The starting design is a 71-residue helical minibinder set against uL22, a protein of the large subunit of the bacterial ribosome. Nothing here was measured: every structure and every effect on binding is a computational prediction.

Target: MKTYARLKNFGVPSLKVRRFASTIKGEPVDRSLAILQLQSSPTCQTLHKLLKSAIANAQNNNNLDPADLFVSNVMVDQGPTMKRIKPRARGRAFRIFKRSCHVTIELDVKPGSKSAAGSN

Starting design: SREEMMRALTISTMKMVFKEYGVDFDEEALELFFDRLLAYAEEMGPGVTYDEMEDFLIYAFEDYVEEMRNQ

Predicted starting complex, target first:
């Protein structure tokens, strides 16, 4: 009964994504949406959209009621790295490794809900 | 000032990254990454946001931590 949405090649540091992920893991989807929407970070706005996609998948593909859903996991994996050699204004060259990440928001049915066992 | 805000951002980001990876930092590391942030902001121009600066710092600190682990 697991439903998810995945965002590949998200151009934000995985540590930053994991920080926000911890605020929604284990929360009902309605609360998770509110948590993400109250924050002004562009990262949270993207996670909010991803969560909405996961909810839509649960509704459309598995016929689940959002009221019965919670965020069971948020998985953040390292994605492709882009190497850059960047000349600097201070006469030093330094490298910037921009690491993308892959984010999966996984939803499950709340224990004891109607959807969890087909009837509770 | 903007420079003071950038220094504060460097300190807070450094603490977050080093705390996550279990590596303490010193003032020499702070100065190094603050200087890198100043260079990054100059390259990006006046429109760079603190969110973008934070991303840059996280990448830079993670590179430093990974380099230390591999050496």
């Amino acid at each position: 009964m697991k439903t998810y949405a995945r965002l590949k090649n998200f151009g934000v540091p995985s540590l930053k994504v994991r920080r926000f992920a911890s605020t929604i893991k284990g929360e009902p989807v309605d609360r998770s949406l509110a948590i993400l929407q109250l924050q002004s970070s562009p990262t949270c706005q993207t996670l909010h959209k991803l969560l909405k996609s996961a909810i839509a998948n649960a509704q459309n593909n598995n016929n689940l009621d959002p009221a019965d859903l919670f965020v069971s996991n948020v998985m953040v994996d390292q994605g492709p790295t882009m190497k850059r050699i960047k000349p600097r204004a201070r006469g030093r060259a330094f490298r910037i490794f921009k690491r993308s990440c892959h984010v999966t928001i996984e939803l499950d049915v709340k224990p004891g809900s109607k959807s969890a066992a087909g009837s509770n | 000032s903007r420079e003071e805000m950038m220094r504060a951002l460097t300190i807070s980001t450094m603490k977050m990254v080093f705390k996550e990876y279990g590596v303490d930092f010193d003032e020499e590391a702070l100065e190094l990454f603050f200087d890198r942030l100043l260079a990054y902001a100059e390259e990006m121009g006046p429109g760079v946001t603190y969110d973008e600066m934070e991303d840059f710092l996280i990448y830079a600190f993670e590179d430093y931590v990974e380099e230390m682990r591999n050496q």

The binder's helix 3 makes most of the contacts. Its D51, E54 and D55 form salt bridges with the target's K16, and E54 also reaches R19. Its I58 and Y59 lie against the target's P13, and Y59 hydrogen-bonds to the backbone of the target's R99, whose side chain pairs with the binder's E62, D63 and E66. On one flank, M16 and E20 of helix 1 touch the target's R19 and L15. On the other, D35 and A39 of helix 2 meet the target's R90 and F94. Each variant is built on, and compared with, the best design so far, called the incumbent.

The first variant swaps E to L at position 43, in helix 2, and is predicted to engage the target more tightly than the starting design does. The glutamate has no lasting contact, whereas the leucine rests against the target's P87. The binder's Y59 also gains a backbone hydrogen bond to the target's R99, while D35 stops leaning on R90. Leucine suits a proline's nonpolar ring, but with contacts shifting elsewhere, the cause of the gain is uncertain. L43 is carried forward.

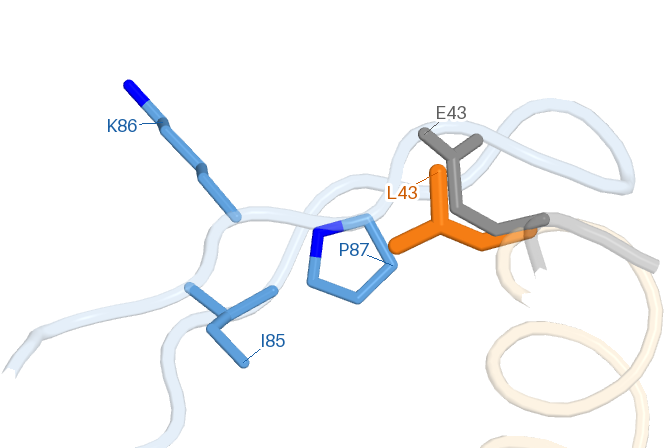
E to L at position 43, with the old side chain in gray, the new one in orange and the target's I85, K86 and P87 in blue. The close-ups each come from a single predicted structure, whose polar contacts are dashed; the description keeps to bonds found in a majority of the models.

With D to A at position 55, in helix 3, the binder is expected to bind much worse, and no reliable placement emerges for it. The aspartate lies against the target's P13 and forms a salt bridge with K16. Alanine has neither the charge nor the reach, which suggests that this acid helps anchor the helix. D55 stays.

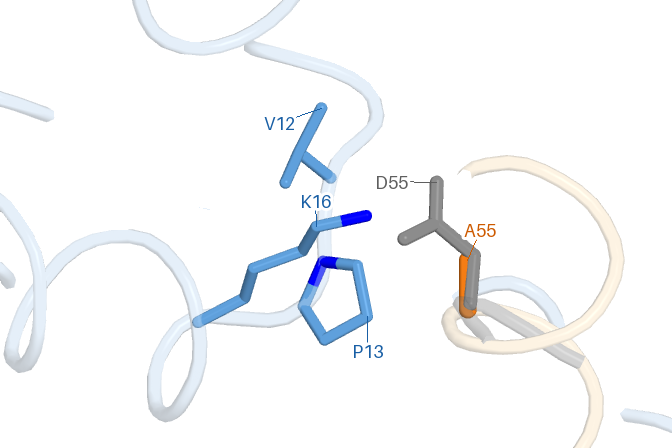
D to A at position 55, laid onto the incumbent's pose near the target's V12, P13 and K16.

Swapping L to D at position 38, in helix 2, makes little difference to predicted binding. The leucine touches the target's R90, and the aspartate, despite its complementary charge, finds no stable partner. The target's F94 trades the binder's A39 and F56 for Y40, and the binder's D35 loses a salt bridge to R92. These loop contacts seem easy to rearrange, and the incumbent stands.

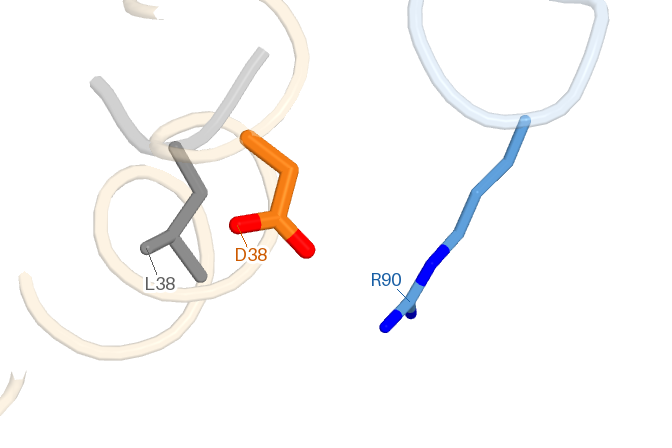
L to D at position 38, with the target's R90.

The predicted affinity conferred by E to S at position 42, also in helix 2, roughly equals the incumbent's. The glutamate's salt bridge with the target's R90 disappears, and serine puts nothing in its place. The binder's L38 and Y40 lose contacts too, while its E54 gains a bridge to the target's R19. An exposed ion pair competes with water and may be worth little. The swap is not kept.

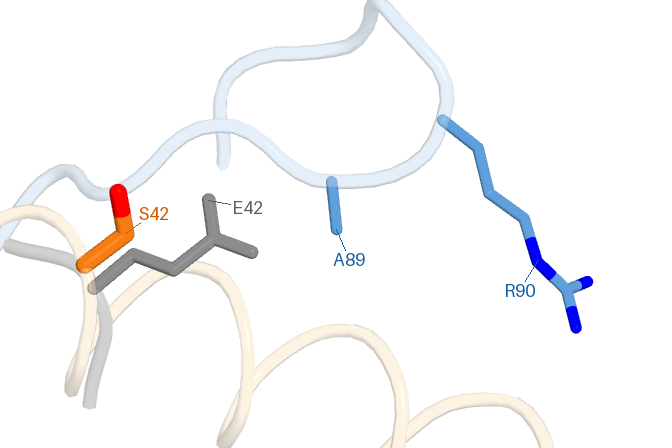
E to S at position 42, with the target's A89 and R90.

The binder bearing both Y to W at position 59 and D to N at position 63, in helix 3, is expected to hold the target more tightly than the incumbent does. The tyrosine touches the target's P13, K98 and R99. The tryptophan spreads across G11, V12, P13, M82 and K98, and keeps a hydrogen bond to the R99 backbone. At position 63, a salt bridge with the target's R99 gives way to contact with I96 and F97 and a hydrogen bond to the F97 backbone. A broader ring and an amide able to donate a hydrogen bond both make chemical sense here, but their effects cannot be separated. Both enter the incumbent.

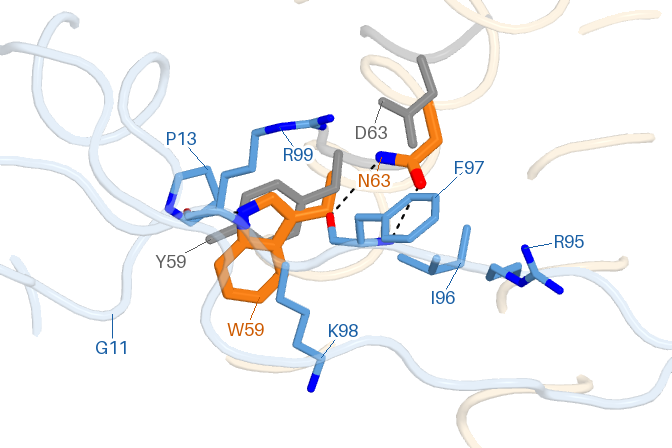
Y to W at position 59 and D to N at position 63, with the target's G11, P13 and R95 through R99.

With E to Q at position 54, in helix 3, the binder is predicted to bind far worse, and its position on the target becomes uncertain. The glutamate bridges the target's K16 and R19. Glutamine has nearly the same shape but no charge, so the charge is likely what counts. E54 is retained.

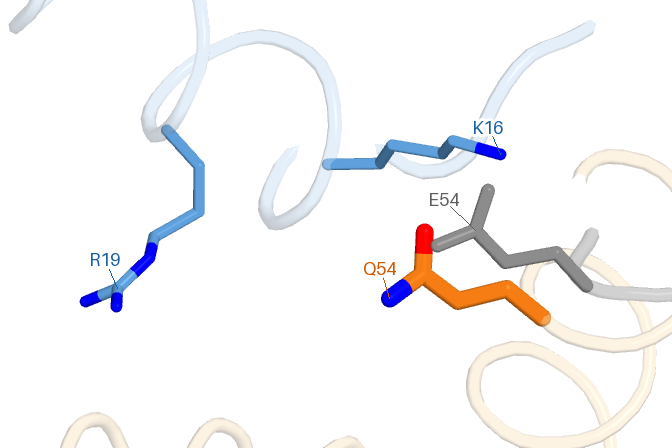
E to Q at position 54, with the target's K16 and R19.

Changing D to E at position 35, in helix 2, leaves modelled binding about where it is. The aspartate only grazes the target's A89 and R90, while the longer glutamate lies along R90 and forms a salt bridge with it. Meanwhile the binder's E54 loses its bridge to the target's R19. The changes may offset each other, or R90 may simply offer little. The incumbent keeps D35.

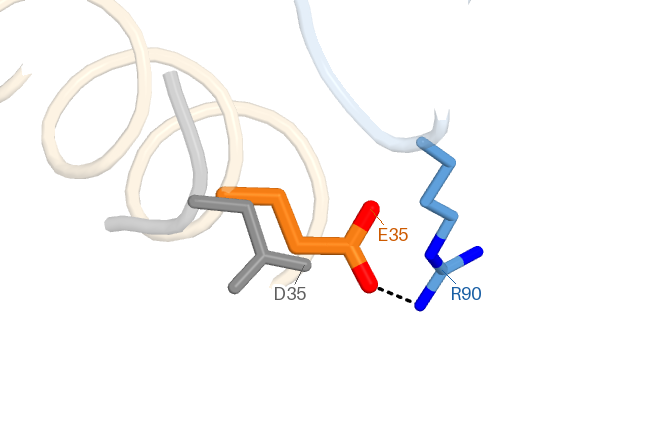
D to E at position 35, with the target's R90.

The computed affinity given by Y to S at position 21 together with N to D at position 63 about matches the incumbent's. Position 21, in helix 1, just brushes the target's L15 with either side chain. D63 keeps the hydrogen bond to the target's F97 backbone and trades the I96 contact for a salt bridge with R99, amid several shifts elsewhere. Position 63 thus appears to accept either residue, hinting that W59 mattered more in the earlier pair, though the second swap clouds the comparison. Neither change is adopted.

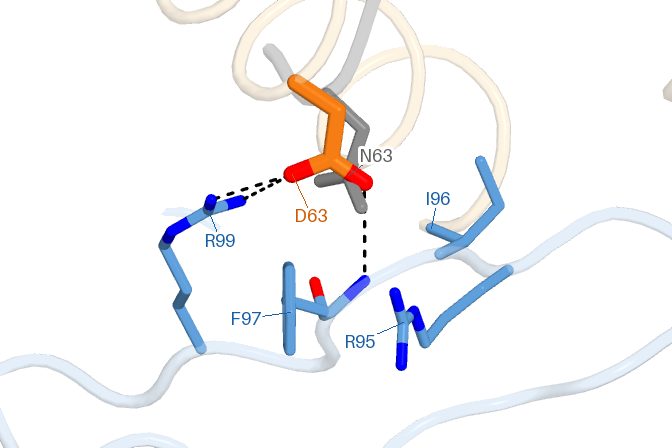
N to D at position 63, with the target's R95, I96, F97 and R99.

The binder bearing N to K at position 63 is predicted to engage the target far less tightly than the incumbent does, and has no dependable docked arrangement. The asparagine fits against the target's I96 and F97 and bonds to the backbone there. Lysine is longer and brings a positive charge near the target's R95 and R99, so crowding or repulsion may be responsible. N63 remains.

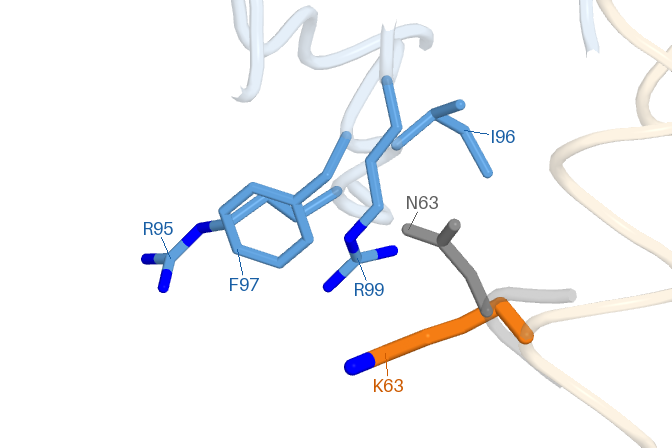
N to K at position 63, laid onto the incumbent's pose beside the target's R95, I96, F97 and R99.

With M to D at position 16 and D to M at position 51, the binder is expected to bind much more weakly, and the complex cannot be modelled with confidence. In the incumbent, M16 in helix 1 lies against the target's R19, while D51 in helix 3 pairs with K16 and touches P42. The variant removes both a nonpolar contact and an acid facing the lysine, and either loss could be to blame. Both swaps are dropped.

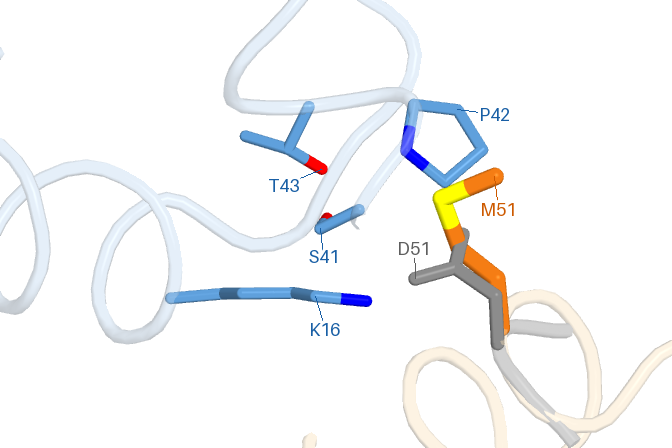
D to M at position 51, laid onto the incumbent's pose near the target's K16, S41, P42 and T43.

Swapping W to D at position 59 is predicted to impair binding severely, leaving no trustworthy pose. The tryptophan covers the target's G11, V12, P13, M82 and K98 and bonds to the R99 backbone. A small acid cannot cover that surface, and the basic residues nearby apparently do not compensate. W59 is kept.

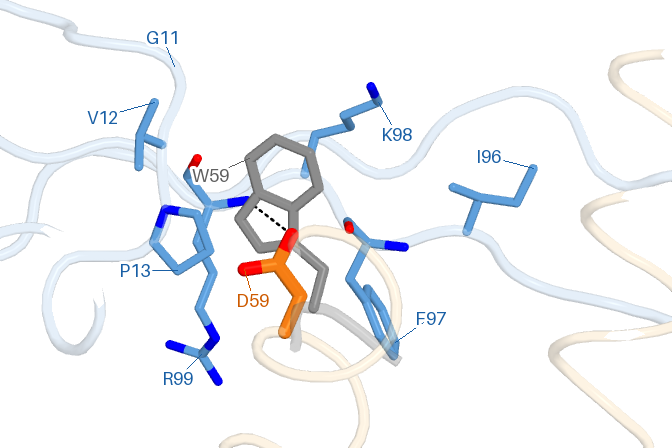
W to D at position 59, with the target's G11 through P13 and I96 through R99.

The predicted affinity conferred by L to E at position 43 exceeds the incumbent's. The leucine's contact with the target's P87 is replaced by a faint brush with K86, P87 and R88. This reverses the first swap, and the contacts do not explain why both directions come out ahead. The surrounding design has changed in between, so neither residue can be called generally preferable. E43 goes forward.

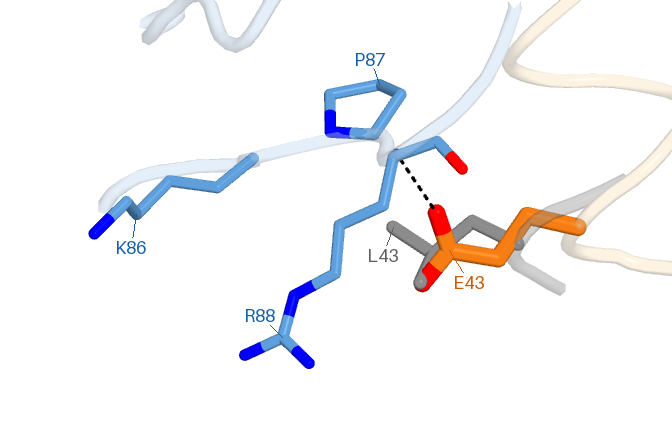
L to E at position 43, with the target's K86, P87 and R88.

The binder bearing R to L at position 36, in helix 2, is expected to engage the target about as tightly as the incumbent does. The arginine touches only the target's F94, while the leucine also meets P87, R88 and A89. The binder's L32 picks up R90 and F94, although F56 loses F94. Wider contact with this loop brings no clear benefit, and R36 stays.

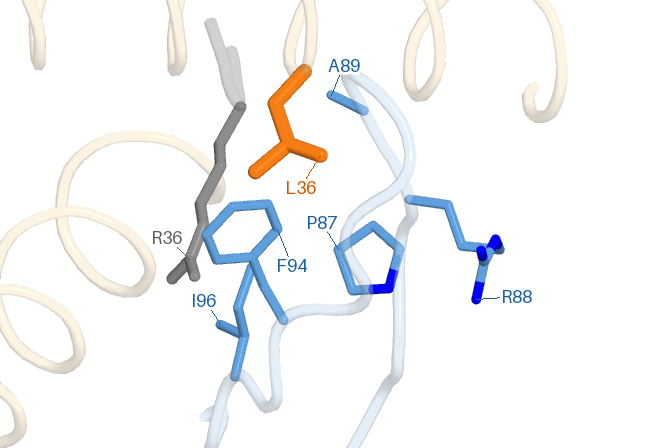
R to L at position 36, with the target's P87, R88, A89, F94 and I96.

With F to Y at position 33 and F to W at position 56, the binder is predicted to bind better. In helix 2, F33 has no persistent target contact, but Y33 reaches the target's F94. In helix 3, W56 meets the same target residues as F56 does, F94 and I96, with a larger ring. Fuller coverage of this hydrophobic patch could explain the gain, though neither swap is tested alone. Both join the incumbent.

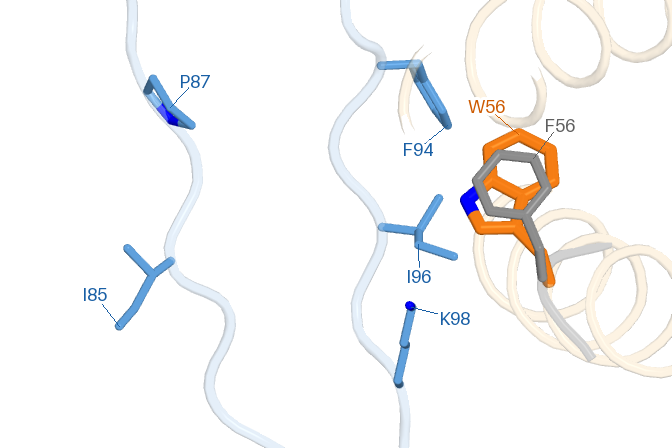
F to W at position 56, with the target's I85, P87, F94, I96 and K98.

Changing M to F at position 16, in helix 1, is expected to improve binding. The methionine touches only the target's R19, whereas the phenylalanine spans R19 and L15, and the binder's E62 now meets L15 too. A flat, rigid ring likely suits a surface formed by a leucine and the long arm of an arginine. F16 is carried forward.

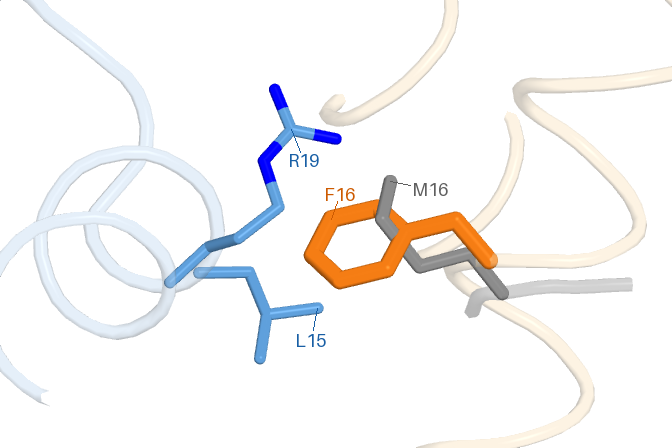
M to F at position 16, with the target's L15 and R19.

The modelled affinity given by W to R at position 59 together with N to S at position 63 trails the incumbent's by a wide margin. The arginine hydrogen-bonds to the target's backbone at G11 and R99 and still touches P13 and K98, but no longer rests on V12, M82 or R99. The serine keeps the bond to the F97 backbone without the close packing, and the binder's I58 loses the target's L15. Hydrogen bonds seem a poor substitute for lost surface, and added positive charge may hurt, but the blame cannot be divided. Neither swap is kept.

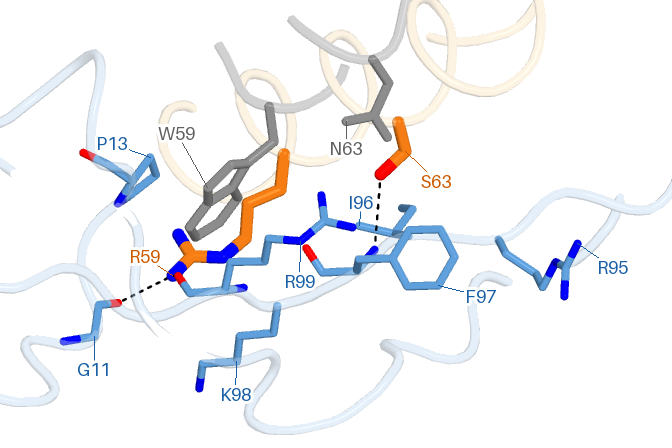
W to R at position 59 and N to S at position 63, with the target's G11, P13 and R95 through R99.

The best design overall carries M to F at position 16, F to Y at 33, F to W at 56, Y to W at 59 and D to N at 63, with position 43 back at its original glutamate. It is predicted to bind far better than the starting design, through a confidently modelled interface.

Final design: SREEMMRALTISTMKFVFKEYGVDFDEEALELYFDRLLAYAEEMGPGVTYDEMEDWLIWAFENYVEEMRNQ

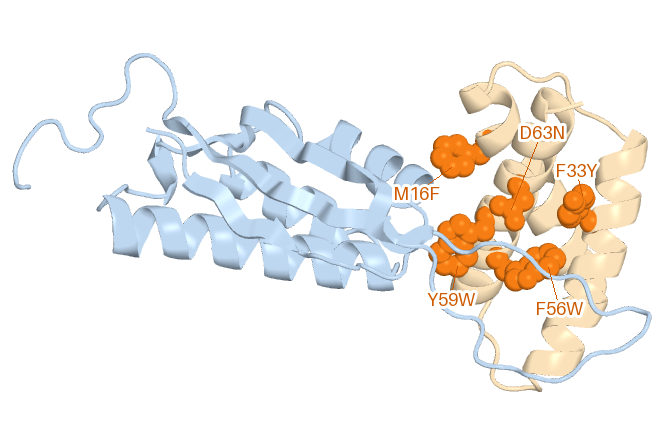
The whole final complex, with the target in pale blue, the binder in pale orange and the side chains that differ from the start as orange spheres.

Against this target, the predictions favor a helix that combines acids with large aromatic rings. The binder's E54 and D55 should stay acidic to meet the target's K16 and R19, and so, on less direct evidence, should D51. Position 59 favors tryptophan, which covers the surface around the target's P13 and bonds to the R99 backbone, with I58 alongside it. Position 63 appears to take asparagine or aspartate against the target's F97. On the flanks, phenylalanine at position 16 suits the target's L15 and R19, while Y33 and W56 are favored as a pair near its F94 and I96.

The predictions argue against neutralizing the acids at position 54 or 55, replacing the ring at 59 with a charged side chain, or putting lysine at 63. Adding or removing contacts with the target's loop around R90, through binder positions 35, 36, 38 or 42, changes predicted binding little, and position 43 shows no consistent preference.